Side-chain changes in a minibinder against a YHS domain-containing protein

A loop phenylalanine, flanked by two helical arginines, marks one edge of the site on the target, a YHS domain-containing protein from an Armatimonadota bacterium. A 93-residue minibinder covers this site with a helix, strands and loops. All structures, and all judgments of whether a change helps or harms binding, come from computation rather than measurement.

Target sequence: MLGIALLGMLAWFLRAASQGESDRTVPAERLVEIGITGYFDEEPPPADRAKFEKEIFTTPRGIYTEEDVKANGNTWPSAKYPQNDFPIDLKPRPGDFIDPVLLTRADPNRSWIINGEKYYFACNQSIEEQVLRARNFPSRVRPASEFIQK

Starting binder sequence: MDPFEELAERAYDLAEEAARLDGLRLLFILPRDEDDPDRVDVRFFAYRRADGASEERVRAAIERAIDLLREIYERFLDDEEELEEIVEALRAL

Co-folded model of the target and the binder:
Amino acid sequence: MLGIALLGMLAWFLRAASQGESDRTVPAERLVEIGITGYFDEEPPPADRAKFEKEIFTTPRGIYTEEDVKANGNTWPSAKYPQNDFPIDLKPRPGDFIDPVLLTRADPNRSWIINGEKYYFACNQSIEEQVLRARNFPSRVRPASEFIQK
Amino acid sequence: MDPFEELAERAYDLAEEAARLDGLRLLFILPRDEDDPDRVDVRFFAYRRADGASEERVRAAIERAIDLLREIYERFLDDEEELEEIVEALRAL
């Protein structure tokens, strides 16, 4: 679990540190990743994360619809996108797409269709969380138009 | 509301509050097994930029994240040593 997500965030960290844009404006970024698998009130069996990813993205639930599954190509983010290419940017400019989960600048080449709307994301993990929100907490899914930097 | 939904709502609220701070982001990924709803697979990421928002406000948000993670561990995992390693990592941000 740690390896895939950590490698993506680590690569971003190394790129930021090595770019040398400005000594004063590129602070050391730190990432803590925690994976927790368990059961309420019971001893857990191990999680099958590959099963969860495929199930989450290829079956409809809530406001994540069968039309969304088809529009996205009946696939899942780890099959479609590399994990570790996009730097975390907390200072988006007007007109930039904003990741609806991280609230950072999104990669305009990393997108997913949810409830008939196209959202853009900085990483695959935030795609997963937005779809989980659409599946389980539809009131937390705001219109895509709210995620364009003003 | 069931305990998973309550936990998820608290996590989302904390993440939104933290995002209003310049230089802190929290990400909770909360998959739910529809065939086994008592099963939880939680992932958490914390990212901090050193030149961002007030140290006091960032530290307060991190401590609230620690409190939430302690509750998760109390309900799903009984591993105090692992939890303390996580807490040390979060406090080092």
């Amino acid at each position: 679990m740690l390896g895939i997500a950590l490698l993506g965030m680590l690569a971003w960290f190394l790129r930021a540190a090595s770019q040398g844009e400005s000594d004063r404006t590129v602070p050391a970024e730190r990432l803590v990743e925690i994976g927790i698998t368990g059961y309420f009130d019971e001893e857990p069996p191990p999680a099958d994360r590959a099963k969860f990813e495929k199930e989450i993205f290829t079956t409809p639930r809530g406001i994540y619809t069968e039309e969304d599954v088809k529009a996205n190509g009946n696939t899942w983010p780890s099959a479609k996108y590399p994990q570790n290419d996009f730097p975390i940017d907390l200072k988006p400019r007007p007109g930039d797409f904003i990741d609806p989960v991280l609230l950072t600048r999104a990669d305009p080449n990393r997108s997913w269709i949810i409830n008939g709307e196209k959202y853009y994301f900085a990483c695959n993990q935030s795609i997963e969380e937005q779809v989980l929100r659409a599946r389980n907490f539809p009131s937390r899914v705001r219109p895509a138009s709210e995620f364009i930097q003003k | 509301m069931d305990p998973f939904e309550e936990l998820a709502e608290r996590a989302y609220d904390l993440a939104e509050e933290a995002a209003r701070l310049d230089g802190l982001r929290l990400l909770f990924i909360l998959p739910r097994d529809e065939d086994d709803p008592d099963r939880v697979d939680v992932r958490f990421f914390a990212y901090r930029r050193a030149d961002g928002a007030s140290e006091e406000r960032v530290r307060a948000a991190i401590e609230r994240a620690i409190d939430l993670l302690r509750e998760i561990y109390e309900r799903f995992l009984d591993d105090e040593e692992e939890l303390e390693e996580i807490v040390e990592a979060l406090r080092a941000l």

Each variant is made from, and compared with, the best design so far, called the reference.

(1) Within the binder, changing aspartate 13 to glutamate decreases predicted affinity. Asp13, on the first helix, forms a salt bridge with target Arg140. Glutamate keeps the charge, but the variant has no reliable pose, suggesting that side-chain length also matters here.

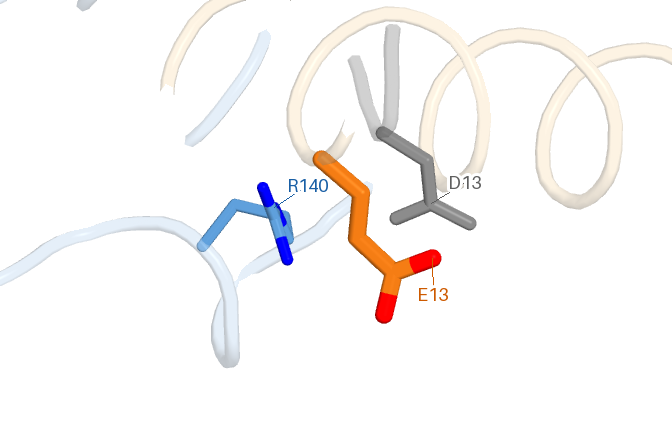
Aspartate 13 to glutamate beside target Arg140, with the old side chain gray, the new one orange and target residues blue. Dashes in these pictures mark polar contacts in a single prediction; the description keeps to bonds found in a majority of the models.

(2) Binding strength for the glutamate 34 to tyrosine variant is predicted to be far below that of the reference. The binder's loop residue Glu34 forms salt bridges with target Arg61 and Arg135. A neutral ring can replace neither, which probably explains why no convincing complex emerges.

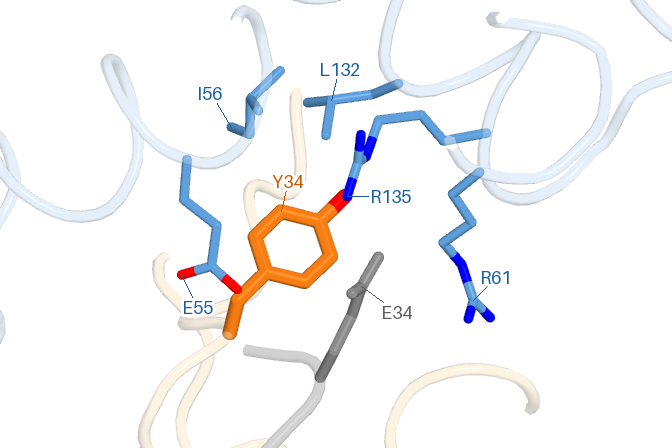
Glutamate 34 to tyrosine, overlaid on the reference pose, near target Arg61 and Arg135.

(3) With alanine 19 to valine and leucine 90 to valine, modelled binding drops. Binder Ala19, on the first helix, touches target Leu103, and binder Leu90, on the third, meets target Val32. The variant's placement is uncertain. Valine could crowd the first contact or fall short of the second, and it suits helices less well than either original residue.

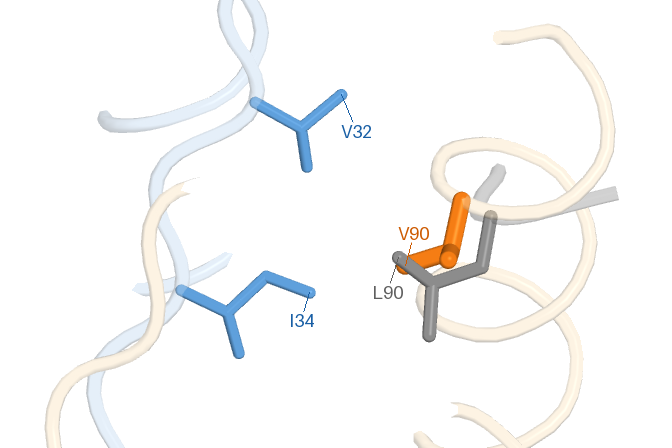
Binder leucine 90 to valine near target Val32 and Ile34.

(4) The computed verdict on arginine 75 to aspartate is reduced binding. Arg75, on the binder's second helix, lies against target Phe40. Aspartate reverses the charge and offers little surface to an aromatic ring, a possible reason the variant lacks a dependable pose.

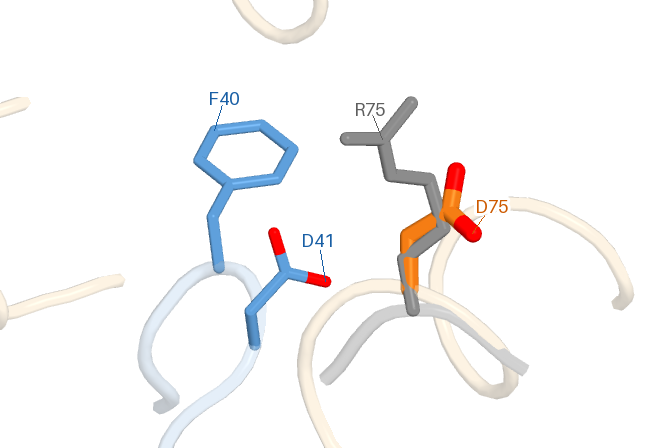
Arginine 75 to aspartate, overlaid on the reference pose, near target Phe40 and Asp41.

(5) Changing leucine 27 to tyrosine and alanine 89 to histidine greatly decreases predicted affinity. Leu27, on the binder's first strand, nestles against target Val101, Leu102 and Glu129, while Ala89, on its third helix, touches target Val32. No clear docking is found. Either larger, more polar ring may fit poorly on these mostly nonpolar surfaces.

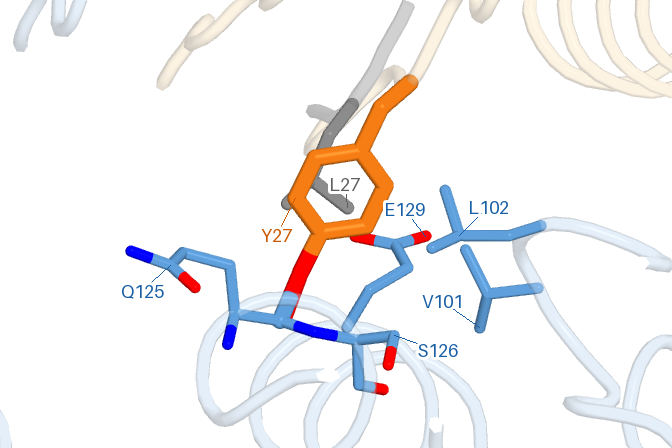
Leucine 27 to tyrosine among target Val101, Leu102, Gln125 and Glu129.

(6) For proline 3 to leucine with arginine 49 to alanine, modelled binding is much weaker than for the reference. Binder Pro3, at the start of the first helix, contacts target Phe40. Binder Arg49, in a loop, rests on target Leu90, close to the like-charged Lys91. Alanine would relieve that repulsion but give up packing. With two changes and no trustworthy pose, the cause remains open.

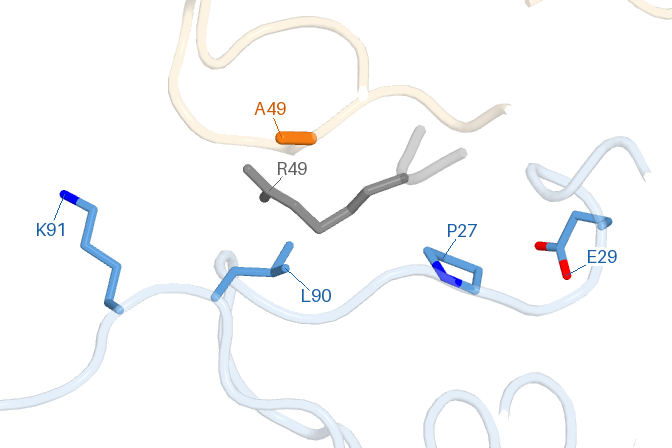
Binder arginine 49 to alanine near target Leu90 and Lys91.

(7) With glutamate 5 to glutamine and isoleucine 29 to glutamine, predicted binding falls sharply. Glu5, on the binder's first helix, leans on target Phe137, and Ile29, on its first strand, lies across target Gln125 and Glu128. The variant finds no settled position. The loss could reflect the missing charge at 5 or the missing branched, nonpolar side chain at 29.

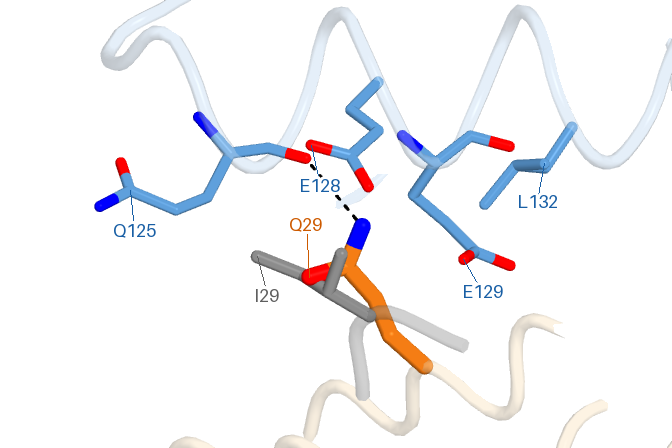
Isoleucine 29 to glutamine near target Gln125 and Glu128.

(8) The computed verdict on arginine 25 to tyrosine with arginine 43 to leucine is weaker binding. Arg25, on the binder's first strand, contacts target Leu90 and Thr104 and hydrogen-bonds to the backbone of Leu102 and Leu103. Arg43, on the second strand, pairs with target Glu128 but sits near target Arg49. Neither replacement is likely to reproduce those polar bonds, and the resulting pose is unreliable.

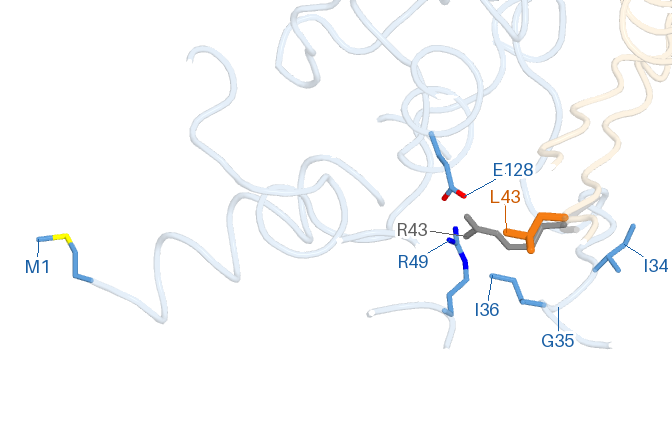
Binder arginine 43 to leucine near target Arg49 and Glu128.

(9) Changing glutamate 5 to aspartate and isoleucine 29 to valine greatly increases predicted affinity, and this variant becomes the reference. The shorter side chains keep their partners: target Phe137 for Asp5, and Gln125 and Glu128 for Val29. The pose shifts, so that binder Leu27 gains target Gln125, binder Arg39 leaves target Ala47 and nears the like-charged Lys51, and binder Leu93 loses target Val32. Unlike the glutamines, these changes preserve the original chemistry while trimming it, which may let the binder seat better. Their separate contributions are unknown.

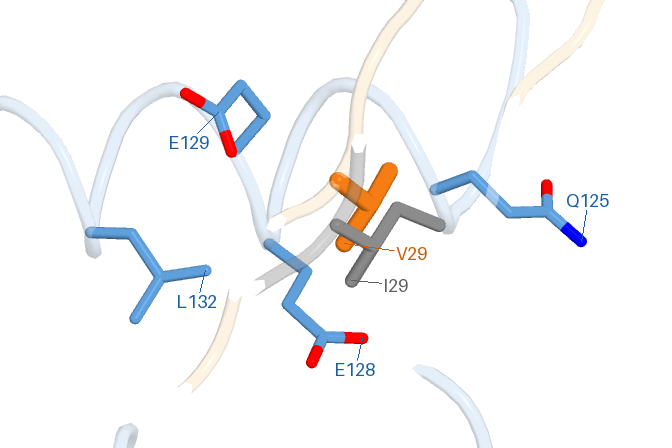
Isoleucine 29 to valine near target Gln125 and Glu128.

(10) Binding for arginine 43 to valine with tyrosine 47 to histidine is computed to be far weaker than for the reference. On the binder's second strand, Arg43 now lies against target Arg49, and Tyr47 covers target Glu29, Ile88 and Leu90. No credible pose results. Valine removes a repulsion but may be too short or nonpolar for that spot, while histidine offers less hydrophobic surface than tyrosine.

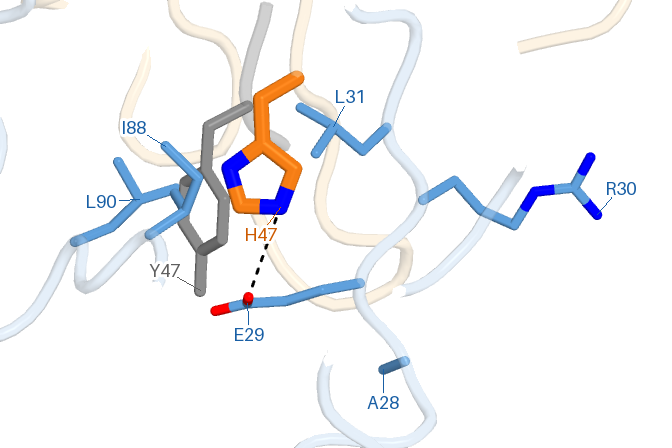
Tyrosine 47 to histidine near target Glu29, Ile88 and Leu90.

(11) With arginine 43 to glutamine and arginine 48 to leucine, modelled binding rises, and both changes are carried forward. Binder Gln43 keeps the contact with target Arg49 without the opposing positive charge. A neutral, polar side chain may suit this spot, although neither it nor the earlier leucine and valine is tested alone. Position 48, on the same strand, has no persistent target contact before or after, but an indirect contribution is possible.

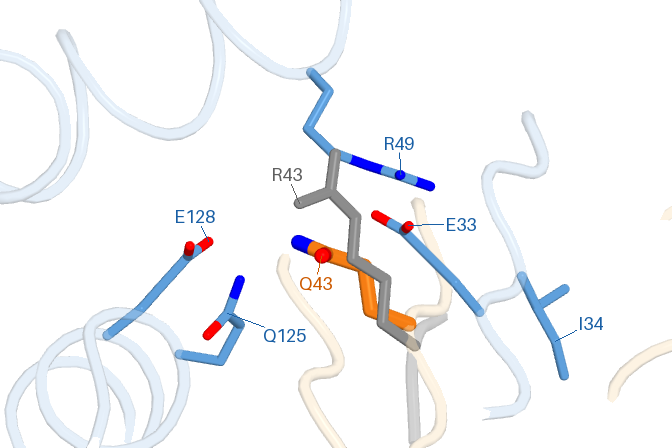
Binder arginine 43 to glutamine near target Arg49, Gln125 and Glu128.

(12) The predicted verdict on aspartate 22 to glutamate is greatly reduced binding. Neither side chain in this binder loop makes a lasting contact with the target, so the contacts do not explain the result.

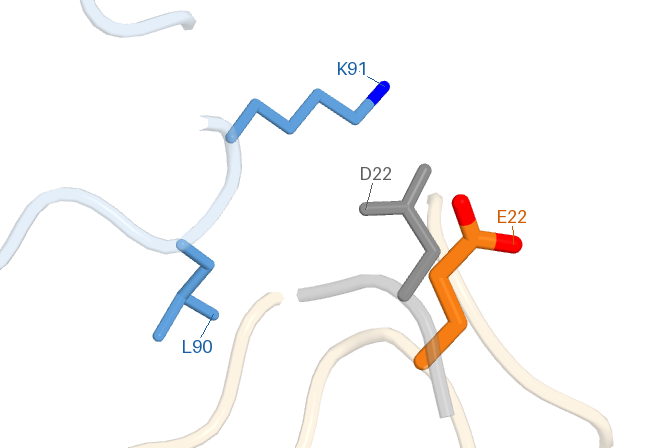
Aspartate 22 to glutamate, shown with target Leu90 and Lys91.

(13) Changing aspartate 41 to threonine and tyrosine 73 to leucine sharply decreases predicted affinity. The binder's loop residue Asp41 forms a salt bridge with target Arg49 and touches Phe52, while Tyr73, on its second helix, meets target Ile36. The variant has no well-defined pose. Loss of the salt bridge is a plausible cause, but the smaller side chain at 73 could also contribute.

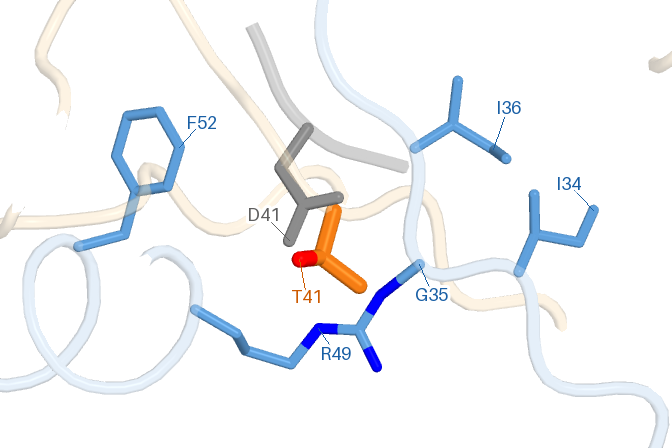
Aspartate 41 to threonine, overlaid on the reference pose, near target Arg49 and Phe52.

(14) Binding strength for the tyrosine 12 to methionine variant is predicted to exceed that of the reference, which it replaces. Tyr12, on the binder's first helix, hydrogen-bonds to target Glu129 and lies against it, Arg133, Phe137 and Arg140. Methionine gives up Glu129 and keeps the other three. Its flexible chain may fit the phenyl ring and arginine stems well enough to outweigh the lost bond.

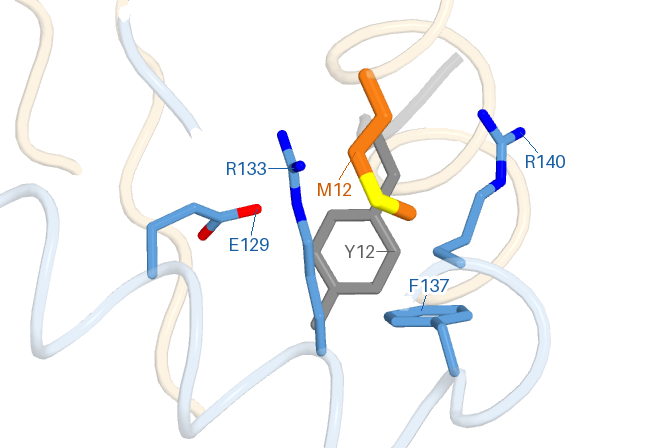
Tyrosine 12 to methionine among target Glu129, Arg133, Phe137 and Arg140.

(15) With alanine 46 to phenylalanine, modelled binding drops. Ala46, on the binder's second strand, has no stable target contact in the reference, whereas Phe46 makes a backbone hydrogen bond with target Val32. That added bond does not account for the decline, and the ring itself gains no packing on the target.

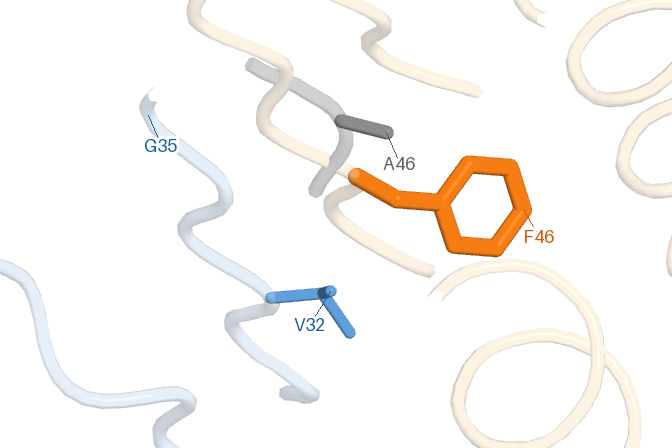
Alanine 46 to phenylalanine near target Val32 and Gly35.

(16) The computed verdict on glutamate 9 to lysine with arginine 25 to proline is much weaker binding. Glu9, on the binder's first helix, touches target Phe137 and pairs with Arg140, which lysine would repel. Proline cannot supply binder Arg25's hydrogen bonds to target Leu102 and Leu103, and it may distort the strand. Either change could explain the absence of a reliable pose.

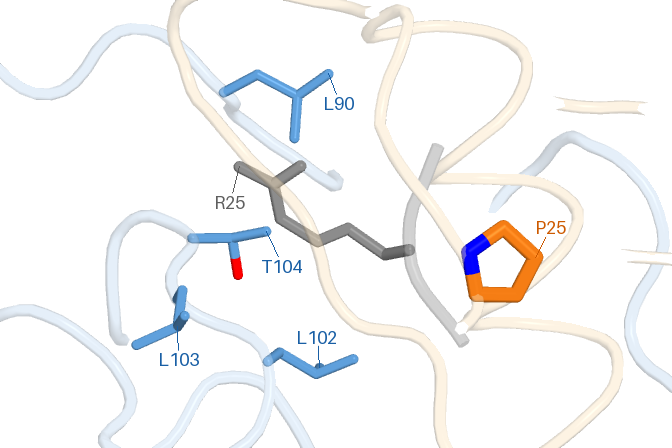
Arginine 25 to proline, overlaid on the reference pose, near target Leu90, Leu102, Leu103 and Thr104.

The best design is variant 14, which carries Asp5, Met12, Val29, Gln43 and Leu48. Its interface is modelled with confidence, and its predicted binding is far stronger than that of the starting binder.

Final binder sequence: MDPFDELAERAMDLAEEAARLDGLRLLFVLPRDEDDPDRVDVQFFAYLRADGASEERVRAAIERAIDLLREIYERFLDDEEELEEIVEALRAL

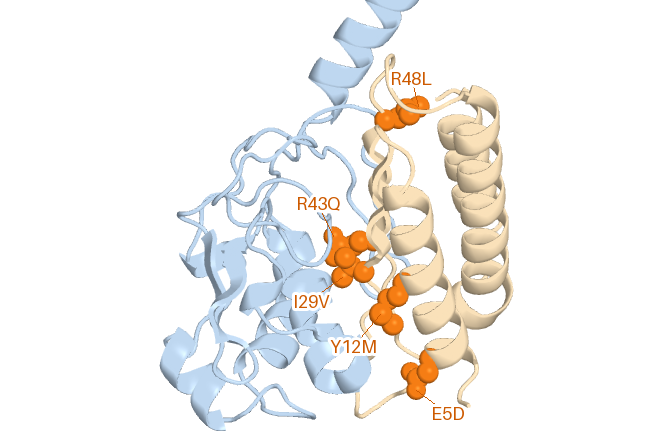
The final complex, with the target pale blue, the binder pale orange and side chains that differ from the start as orange spheres.

The predictions favor a binder that meets this target's arginines with acids: Glu9 and the short Asp13 for Arg140, Glu34 for Arg61 and Arg135, and Asp41 for Arg49. Beside target Arg49, the preferred design has neutral, polar Gln43. Around target Phe137, it uses a short acid at 5 and flexible, nonpolar Met12. The binder's strands supply compact aliphatic packing through Leu27 and Val29 near target Gln125, a large ring through Tyr47 on target Ile88 and Leu102, and hydrogen bonds from Arg25 to the backbone of target Leu102 and Leu103. Many of these preferences rest on paired changes and are correspondingly tentative.

The predictions disfavor removing or reversing the arginine-facing acids, replacing Arg25, and putting bulky rings at binder positions 27, 46 or 89. They also caution against treating aspartate and glutamate as interchangeable, even at position 22, which makes no lasting contact with the target.